The target was a DUF2190 family protein from Comamonadaceae, with the sequence: MTALNKDRTTPQRAADLVADPLAAGVVIFAGSMYVLDGLGNATPATADAAKPVRAVARKRSVQAEGDEQCDGAIGCFRFDNSEGGTAITRVHIGANAFAIDDQTVANAGTCIAGVILDVDEQGVWVRIGTRVPVEAGLAP

The starting binder was a nanobody (VHH), numbered sequentially along its chain: QVQLQESGGGLVQPGGSLRLSCAASGSISTMSLVGWYRQPPGKQREWVATILRNGIIVYADSVKGRFAISRDNAKNTVYLQMNDLKPEDTAVYYCNAKKKRVKSWGQGTQVTVSS

Modelled complex:
């Protein structure tokens, strides 16, 4: 294979809308965070998820009722804050938020939801689909 | 909403140990978090320790190295092992659990650290 030697017509699409096949037996509610499982299928975000949040569901999807896909949105969304020492505060702005369920984010975890844009008394604004490196020396 | 009941509080001398238990009426393995708070005399309730569903544990700075939170999902019980107790640890200790937007609190157990 060789490098290009002429111009390429590269297809493009909107960056903020996705559709993902549903995992068996799942229910994904409108407005919730979801991840892709090991087969690439949409399943609700949990603290156990091995992969980062994929998108925010635009509508309710129920696999058992015959829905085949989850329609998702990538963008900046507000989620509920955690509590106690895992609650996000202004010192965490610019760091990764972690999903601990499909509507709540925390300052610690394994399921990256996105970069924290802002936090207030109503919740946490998260840029879904983004992240900063999680390296030694960057951990709190 | 799960019901929580603390036990194991009592009177202990400085430097002593206690183990608190929090029995849940239902499954704790599906909670987003479980944890412990305390309310010292005349003060507001303050956070002590949390276990996230995936097993990540976070402690307040004032108890790090002295307290250990744990859970037994099979027994639906959360524990707080408190070592090297100090008079400032005197408080009513509450356990809590959260699943989505539903929070559950226990009724509390008194811990008194006194000479």

Nothing here was measured: the structures were predicted, and every binding outcome was inferred from them.

The first design, I56T, ranked higher than the starting nanobody and became the reference, the best design so far and the basis for further replacements. In CDR2, threonine rested against target G109 as isoleucine had. Nearby, binder T50 gained contact with target T86 and binder N54 with target D48, so the smaller side chain may have helped CDR2 settle.

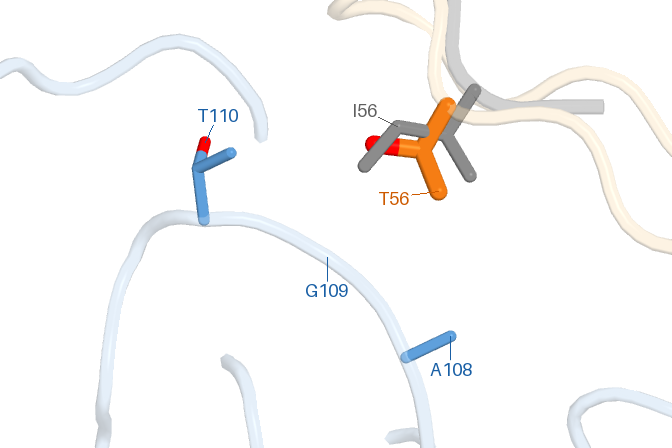
I56T beside target A108, G109 and T110, with the old side chain in gray, the new one in orange and target residues in blue. These views use one predicted model apiece and draw its polar contacts as dashes; the discussion ignores those that don't recur across predictions.

S32N/K98S/K100Y sent computed binding down sharply and was discarded. In the reference, S32 in CDR1 touched target I100 and hydrogen-bonded to target D101. In CDR3, K98 only grazed the target, while K100 formed a salt bridge with target D102. The new complex could not be modelled reliably, and no single replacement could be blamed.

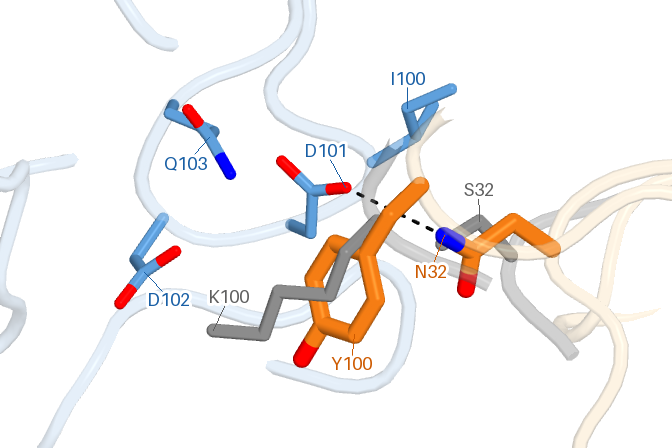
K100Y and S32N near target I100, D101, D102 and Q103.

L33D ranked far lower and was dropped. This CDR1 leucine had lain against target E83, and with aspartate no dependable binding arrangement emerged. Placing one carboxylate beside another, while removing nonpolar surface, was a plausible cause.

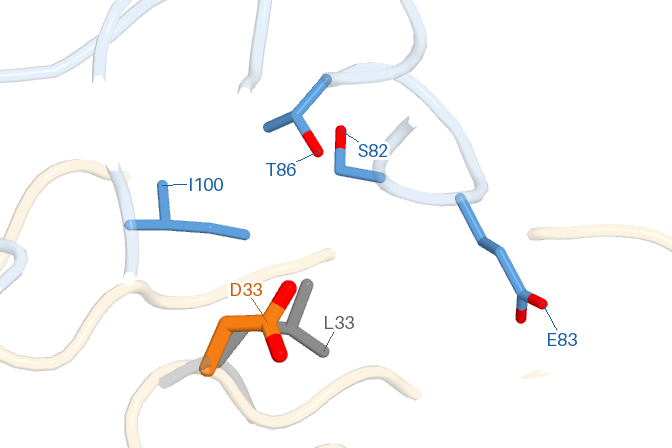
L33D with target S82, E83, T86 and I100.

K98R was predicted to bind more tightly and became the reference. Where lysine had only brushed the target, arginine formed a salt bridge with target E83 and a hydrogen bond to the backbone of target N81. Its longer reach and branched guanidinium group probably let it engage both. Binder K100 also gained contacts with target D101 and Q103.

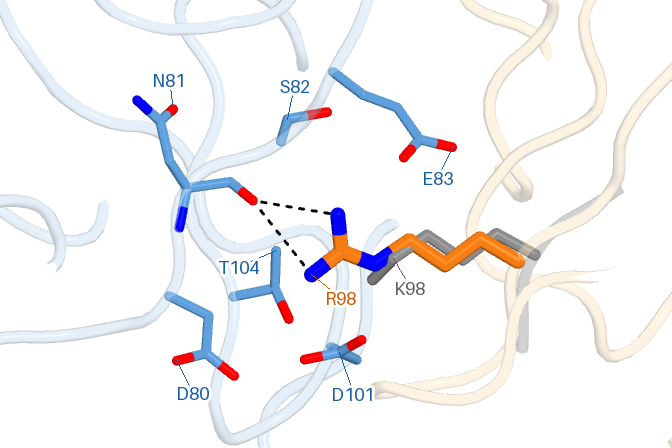
K98R amid target D80 to E83, D101 and T104.

With L52I/R53G/K100G, computed binding went up, and all three replacements were carried forward. In CDR2, I52 kept leucine's contact with target I100 and added target T86 and A108. The glycines gave up salt bridges from R53 to target D48 and from K100 to target D102, while binder N54 now hydrogen-bonded to target D48 and binder L33 reached target I100. Better packing may have outweighed the lost charge pairs, although the individual contributions were not separated.

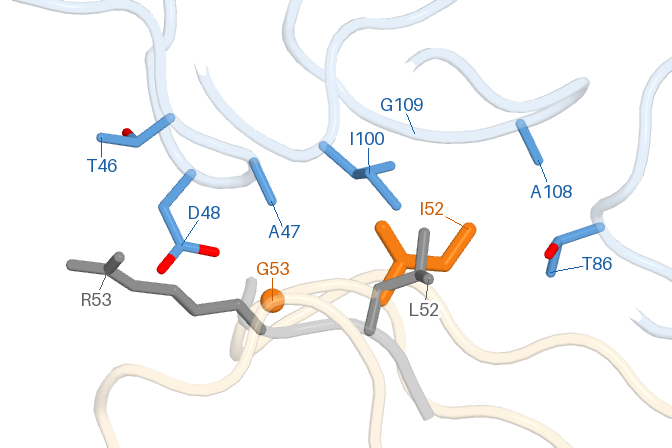
L52I and R53G with target residues including D48, T86, I100 and A108.

G53K left computed binding about level, and the reference kept its glycine. Lysine only skimmed target T46, A47 and D48, forming no salt bridge. Binder N54 traded its hydrogen bonds with target D48 for one with target T110, apparently an even exchange.

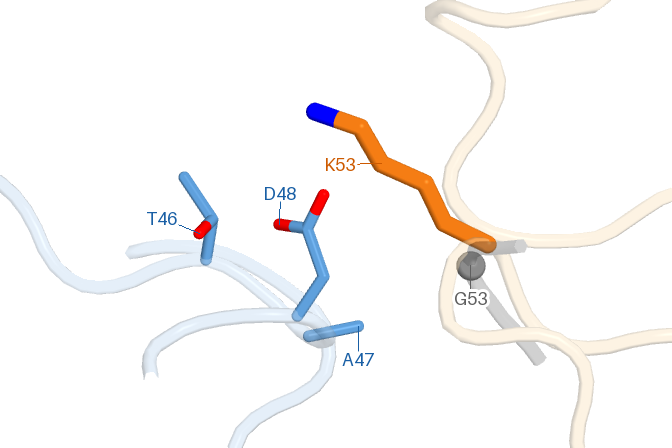
G53K next to target T46, A47 and D48.

T50E/T56P/R101P was inferior by the score and was not kept. In CDR2, E50 hydrogen-bonded to target T86, which threonine had packed against, and P56 lay on target G109 and T110. In CDR3, P101 lost arginine's salt bridge with target D80. That loss, the added negative charge or the backbone constraints of proline could each have contributed.

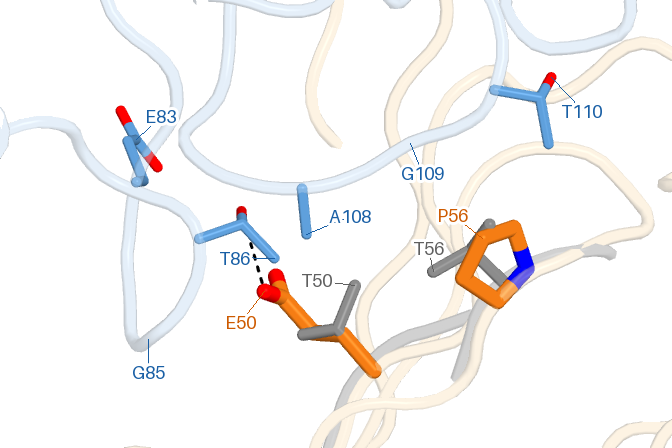
T56P and T50E with target residues including T86, G109 and T110.

S32F/R98L/R101T was predicted to bind much more weakly and was set aside. Removing both arginines eliminated their salt bridges to target E83 and D80, and F32 met target A47, D48 and T110 instead of I100. The nanobody shifted on the target, separating its framework residue Y37 from target G84 and its T50 from target T86.

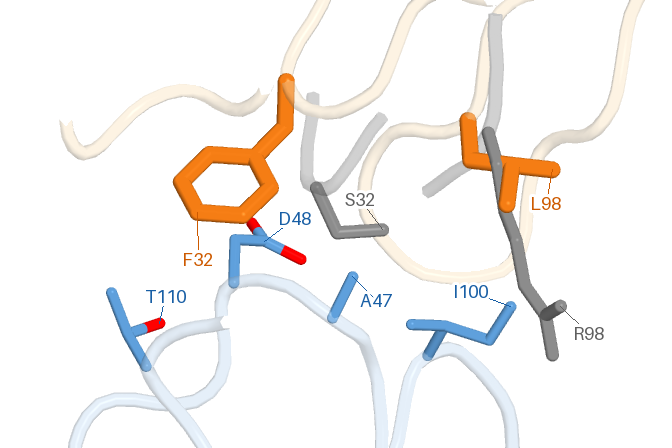
S32F and R98L near target A47, D48, I100 and T110, with the old binder superimposed on the new pose.

K103Y ranked lower, leaving the reference unchanged. The CDR3 tyrosine still touched target E83 and hydrogen-bonded to its backbone, but could not reproduce lysine's salt bridge. Binder R98 also exchanged its bonds with target N81 and E83 for one with target T104. The glutamate thus lost both positive partners, which probably explained the decline.

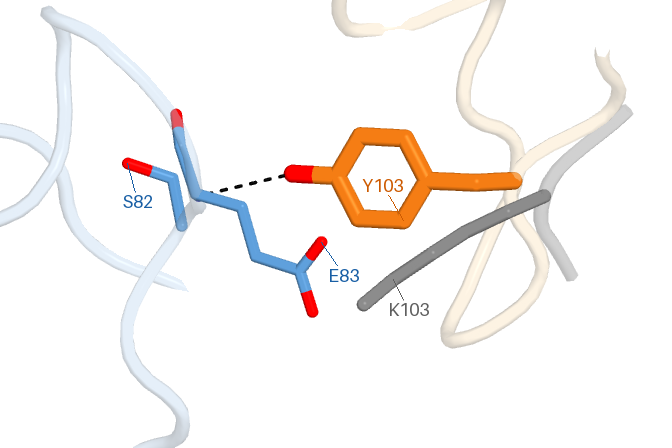
K103Y beside target S82 and E83.

R98L alone drove computed binding down steeply, so arginine stayed. Leucine made only glancing contact with target I100 and could supply neither the hydrogen bond to target N81 nor the salt bridge to target E83. This replacement was therefore enough for a large loss without the two that had accompanied it earlier.

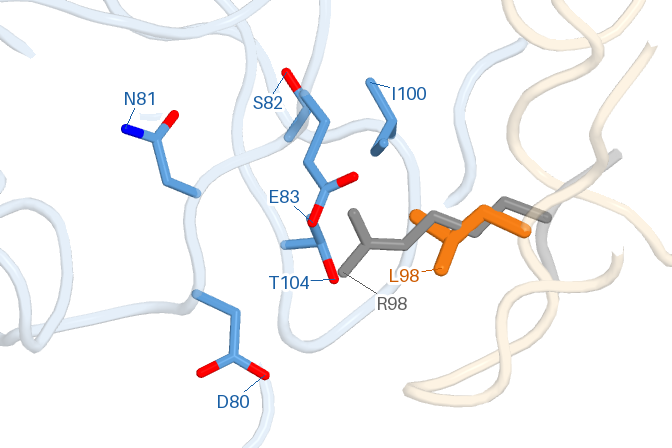
R98L with target D80 to E83, I100 and T104.

I52T was far inferior by the score and was rejected. Isoleucine had fitted against target T86, I100 and A108, whereas the threonine design could not be placed with confidence. Threonine is also beta-branched but is smaller and polar, suggesting that this site needed nonpolar bulk.

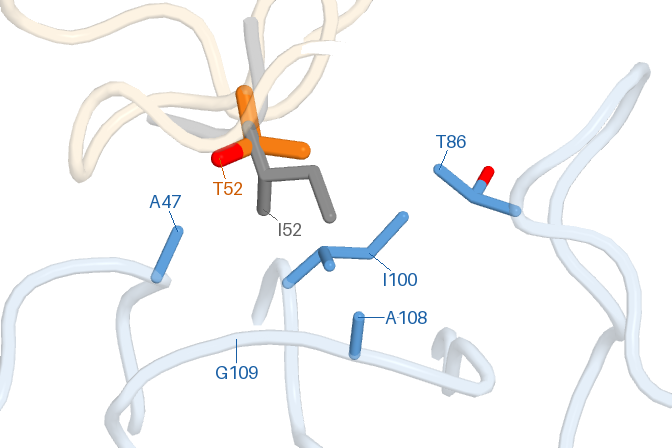
I52T among target A47, T86, I100, A108 and G109.

L33F/G53V/R101V ranked far lower and was not carried forward. It enlarged binder L33, which had touched target I100, added a side chain near target A47 and D48, and removed the arginine paired with target D80. Crowding or the lost charge may have mattered, but the predicted complex was too uncertain to tell.

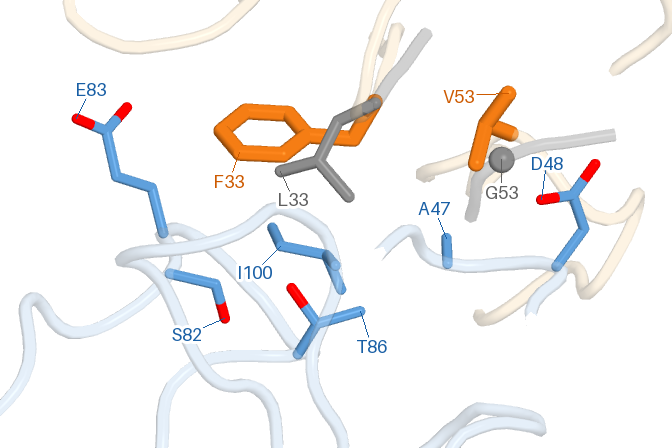
L33F and G53V with target residues including A47, D48, E83 and I100.

For I52F, computed binding went down by a wide margin, and isoleucine was retained. No reliable arrangement replaced the reference's packing against target T86, I100 and A108. Together with I52T, this suggested that shape mattered as well as hydrophobicity, the aromatic ring probably being too large.

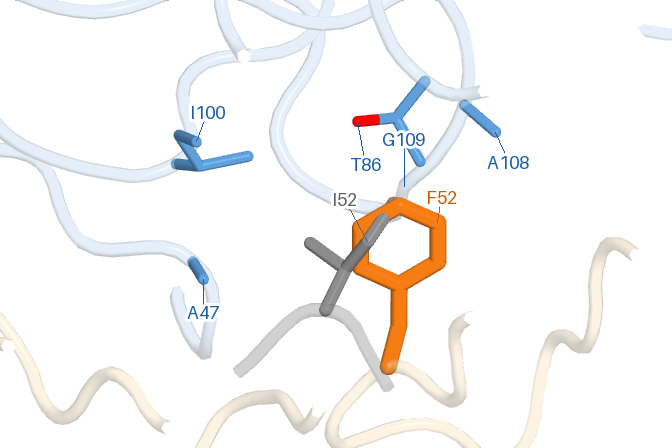
I52F surrounded by target A47, T86, I100, A108 and G109.

S32R/N54G/K103Q was discarded after ranking far lower. R32 barely reached target I100, against which serine had rested. G54 kept a backbone hydrogen bond to target D48 but lost the side-chain one, and Q103 lacked lysine's salt bridge to target E83. Several parts of the interface loosened together, so their shares of the loss were unknown.

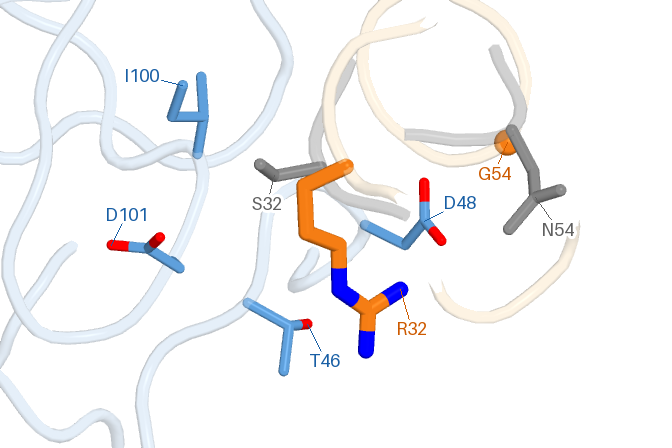
S32R and N54G near target T46, D48, I100 and D101.

S32I/T56Y/R98K was predicted to bind far more weakly, and the reference stood. Y56 spread across target A108, G109 and T110, but binder I52 lost target A108, and I32 scarcely met target I100. K98 preserved the salt bridge with target E83 without the hydrogen bond to target N81. This agreed with the earlier preference for arginine, though the other replacements may also have hurt.

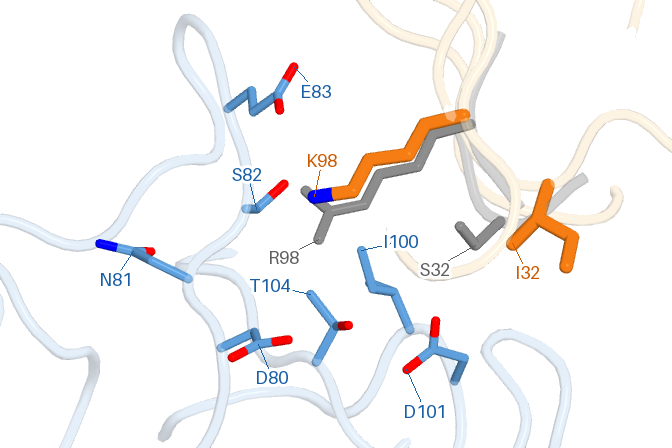
R98K and S32I with target residues including N81, E83, I100 and D101.

I52W/G55D/R98Y proved far inferior by the score and was dropped. It put a large ring at the position facing target I100, brought an aspartate near target D48 and removed the arginine bonded to target N81 and E83. Each was plausibly unfavorable, but no trustworthy model of the complex was available to distinguish them.

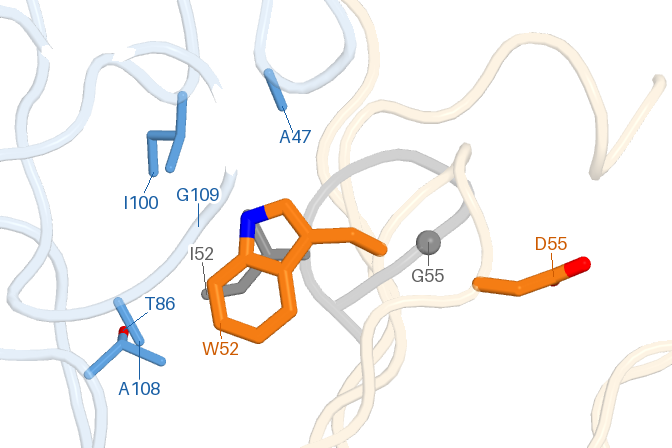
I52W and G55D with target A47, T86, I100, A108 and G109.

R98T brought computed binding down and was not adopted. Threonine, short and uncharged, made no consistent target contact in place of arginine's bonds to target N81 and E83. The contacts did not explain why the loss was smaller than with leucine.

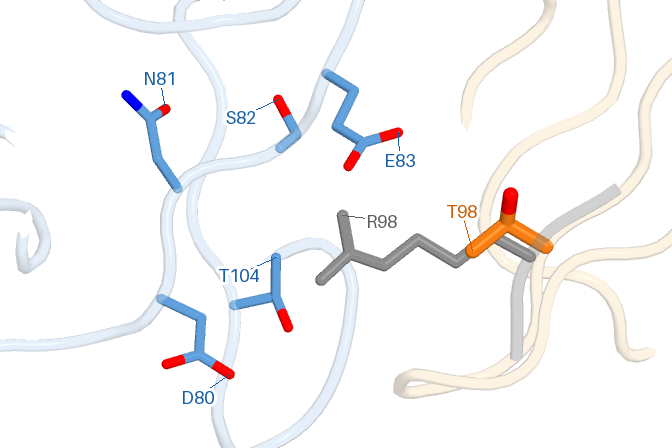
R98T beside target D80 to E83 and T104.

S32L ranked lower, so serine remained. Leucine leaned on target D101 instead of I100, while binder Y37 lost its hydrogen bond to target G84 and binder I52 lost contact with target A108. The larger side chain may have disturbed the fit beyond its own site.

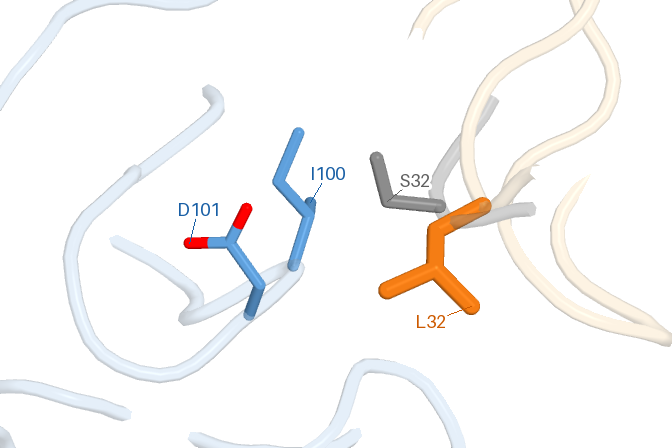
S32L next to target I100 and D101.

The best design overall carried L52I/R53G/I56T/K98R/K100G. It ranked far higher than the starting nanobody, and its interface was predicted with confidence.

Its sequence was: QVQLQESGGGLVQPGGSLRLSCAASGSISTMSLVGWYRQPPGKQREWVATIIGNGTIVYADSVKGRFAISRDNAKNTVYLQMNDLKPEDTAVYYCNARKGRVKSWGQGTQVTVSS

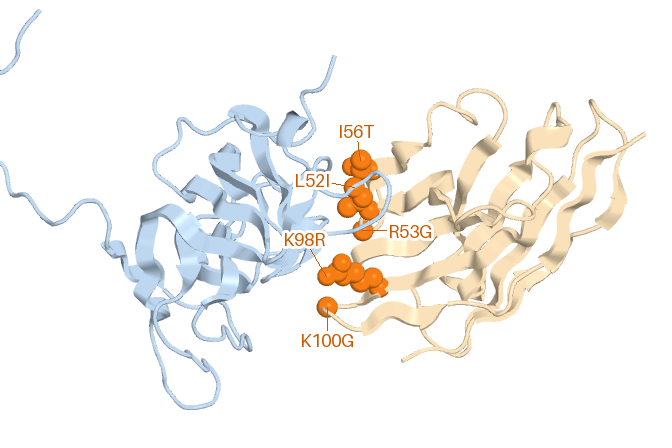
The whole final complex, with the target in pale blue, the binder in pale orange and side chains that differ from the start as orange spheres.

Against this target, the predictions favored a binder that paired positive CDR3 side chains with the acidic stretch from target D80 to E83. Binder position 98 did best as arginine, which reached both target E83 and the backbone of target N81. Binder K103 supplied another salt bridge to target E83, and binder R101 paired with target D80, although R101 was never replaced alone. The predictions also favored a medium-sized aliphatic side chain at binder position 52, with isoleucine fitting against target T86, I100 and A108. Beside it, the binder's small S32 and nonpolar L33 both met target I100.

Around these positions, binder N54 hydrogen-bonded to target D48, binder T50 touched target T86, and threonine was preferred to isoleucine at binder position 56, over target G109. Framework residues Y37 and W47 covered the loop at target G84 and G85 but were not varied. Not every salt bridge was needed, since the best design had glycine at binder positions 53 and 100. The replacements to avoid, by these predictions, were aspartate at binder position 33, a small polar or an aromatic residue at 52, added bulk at 32, and loss of positive charge at 98 or 103.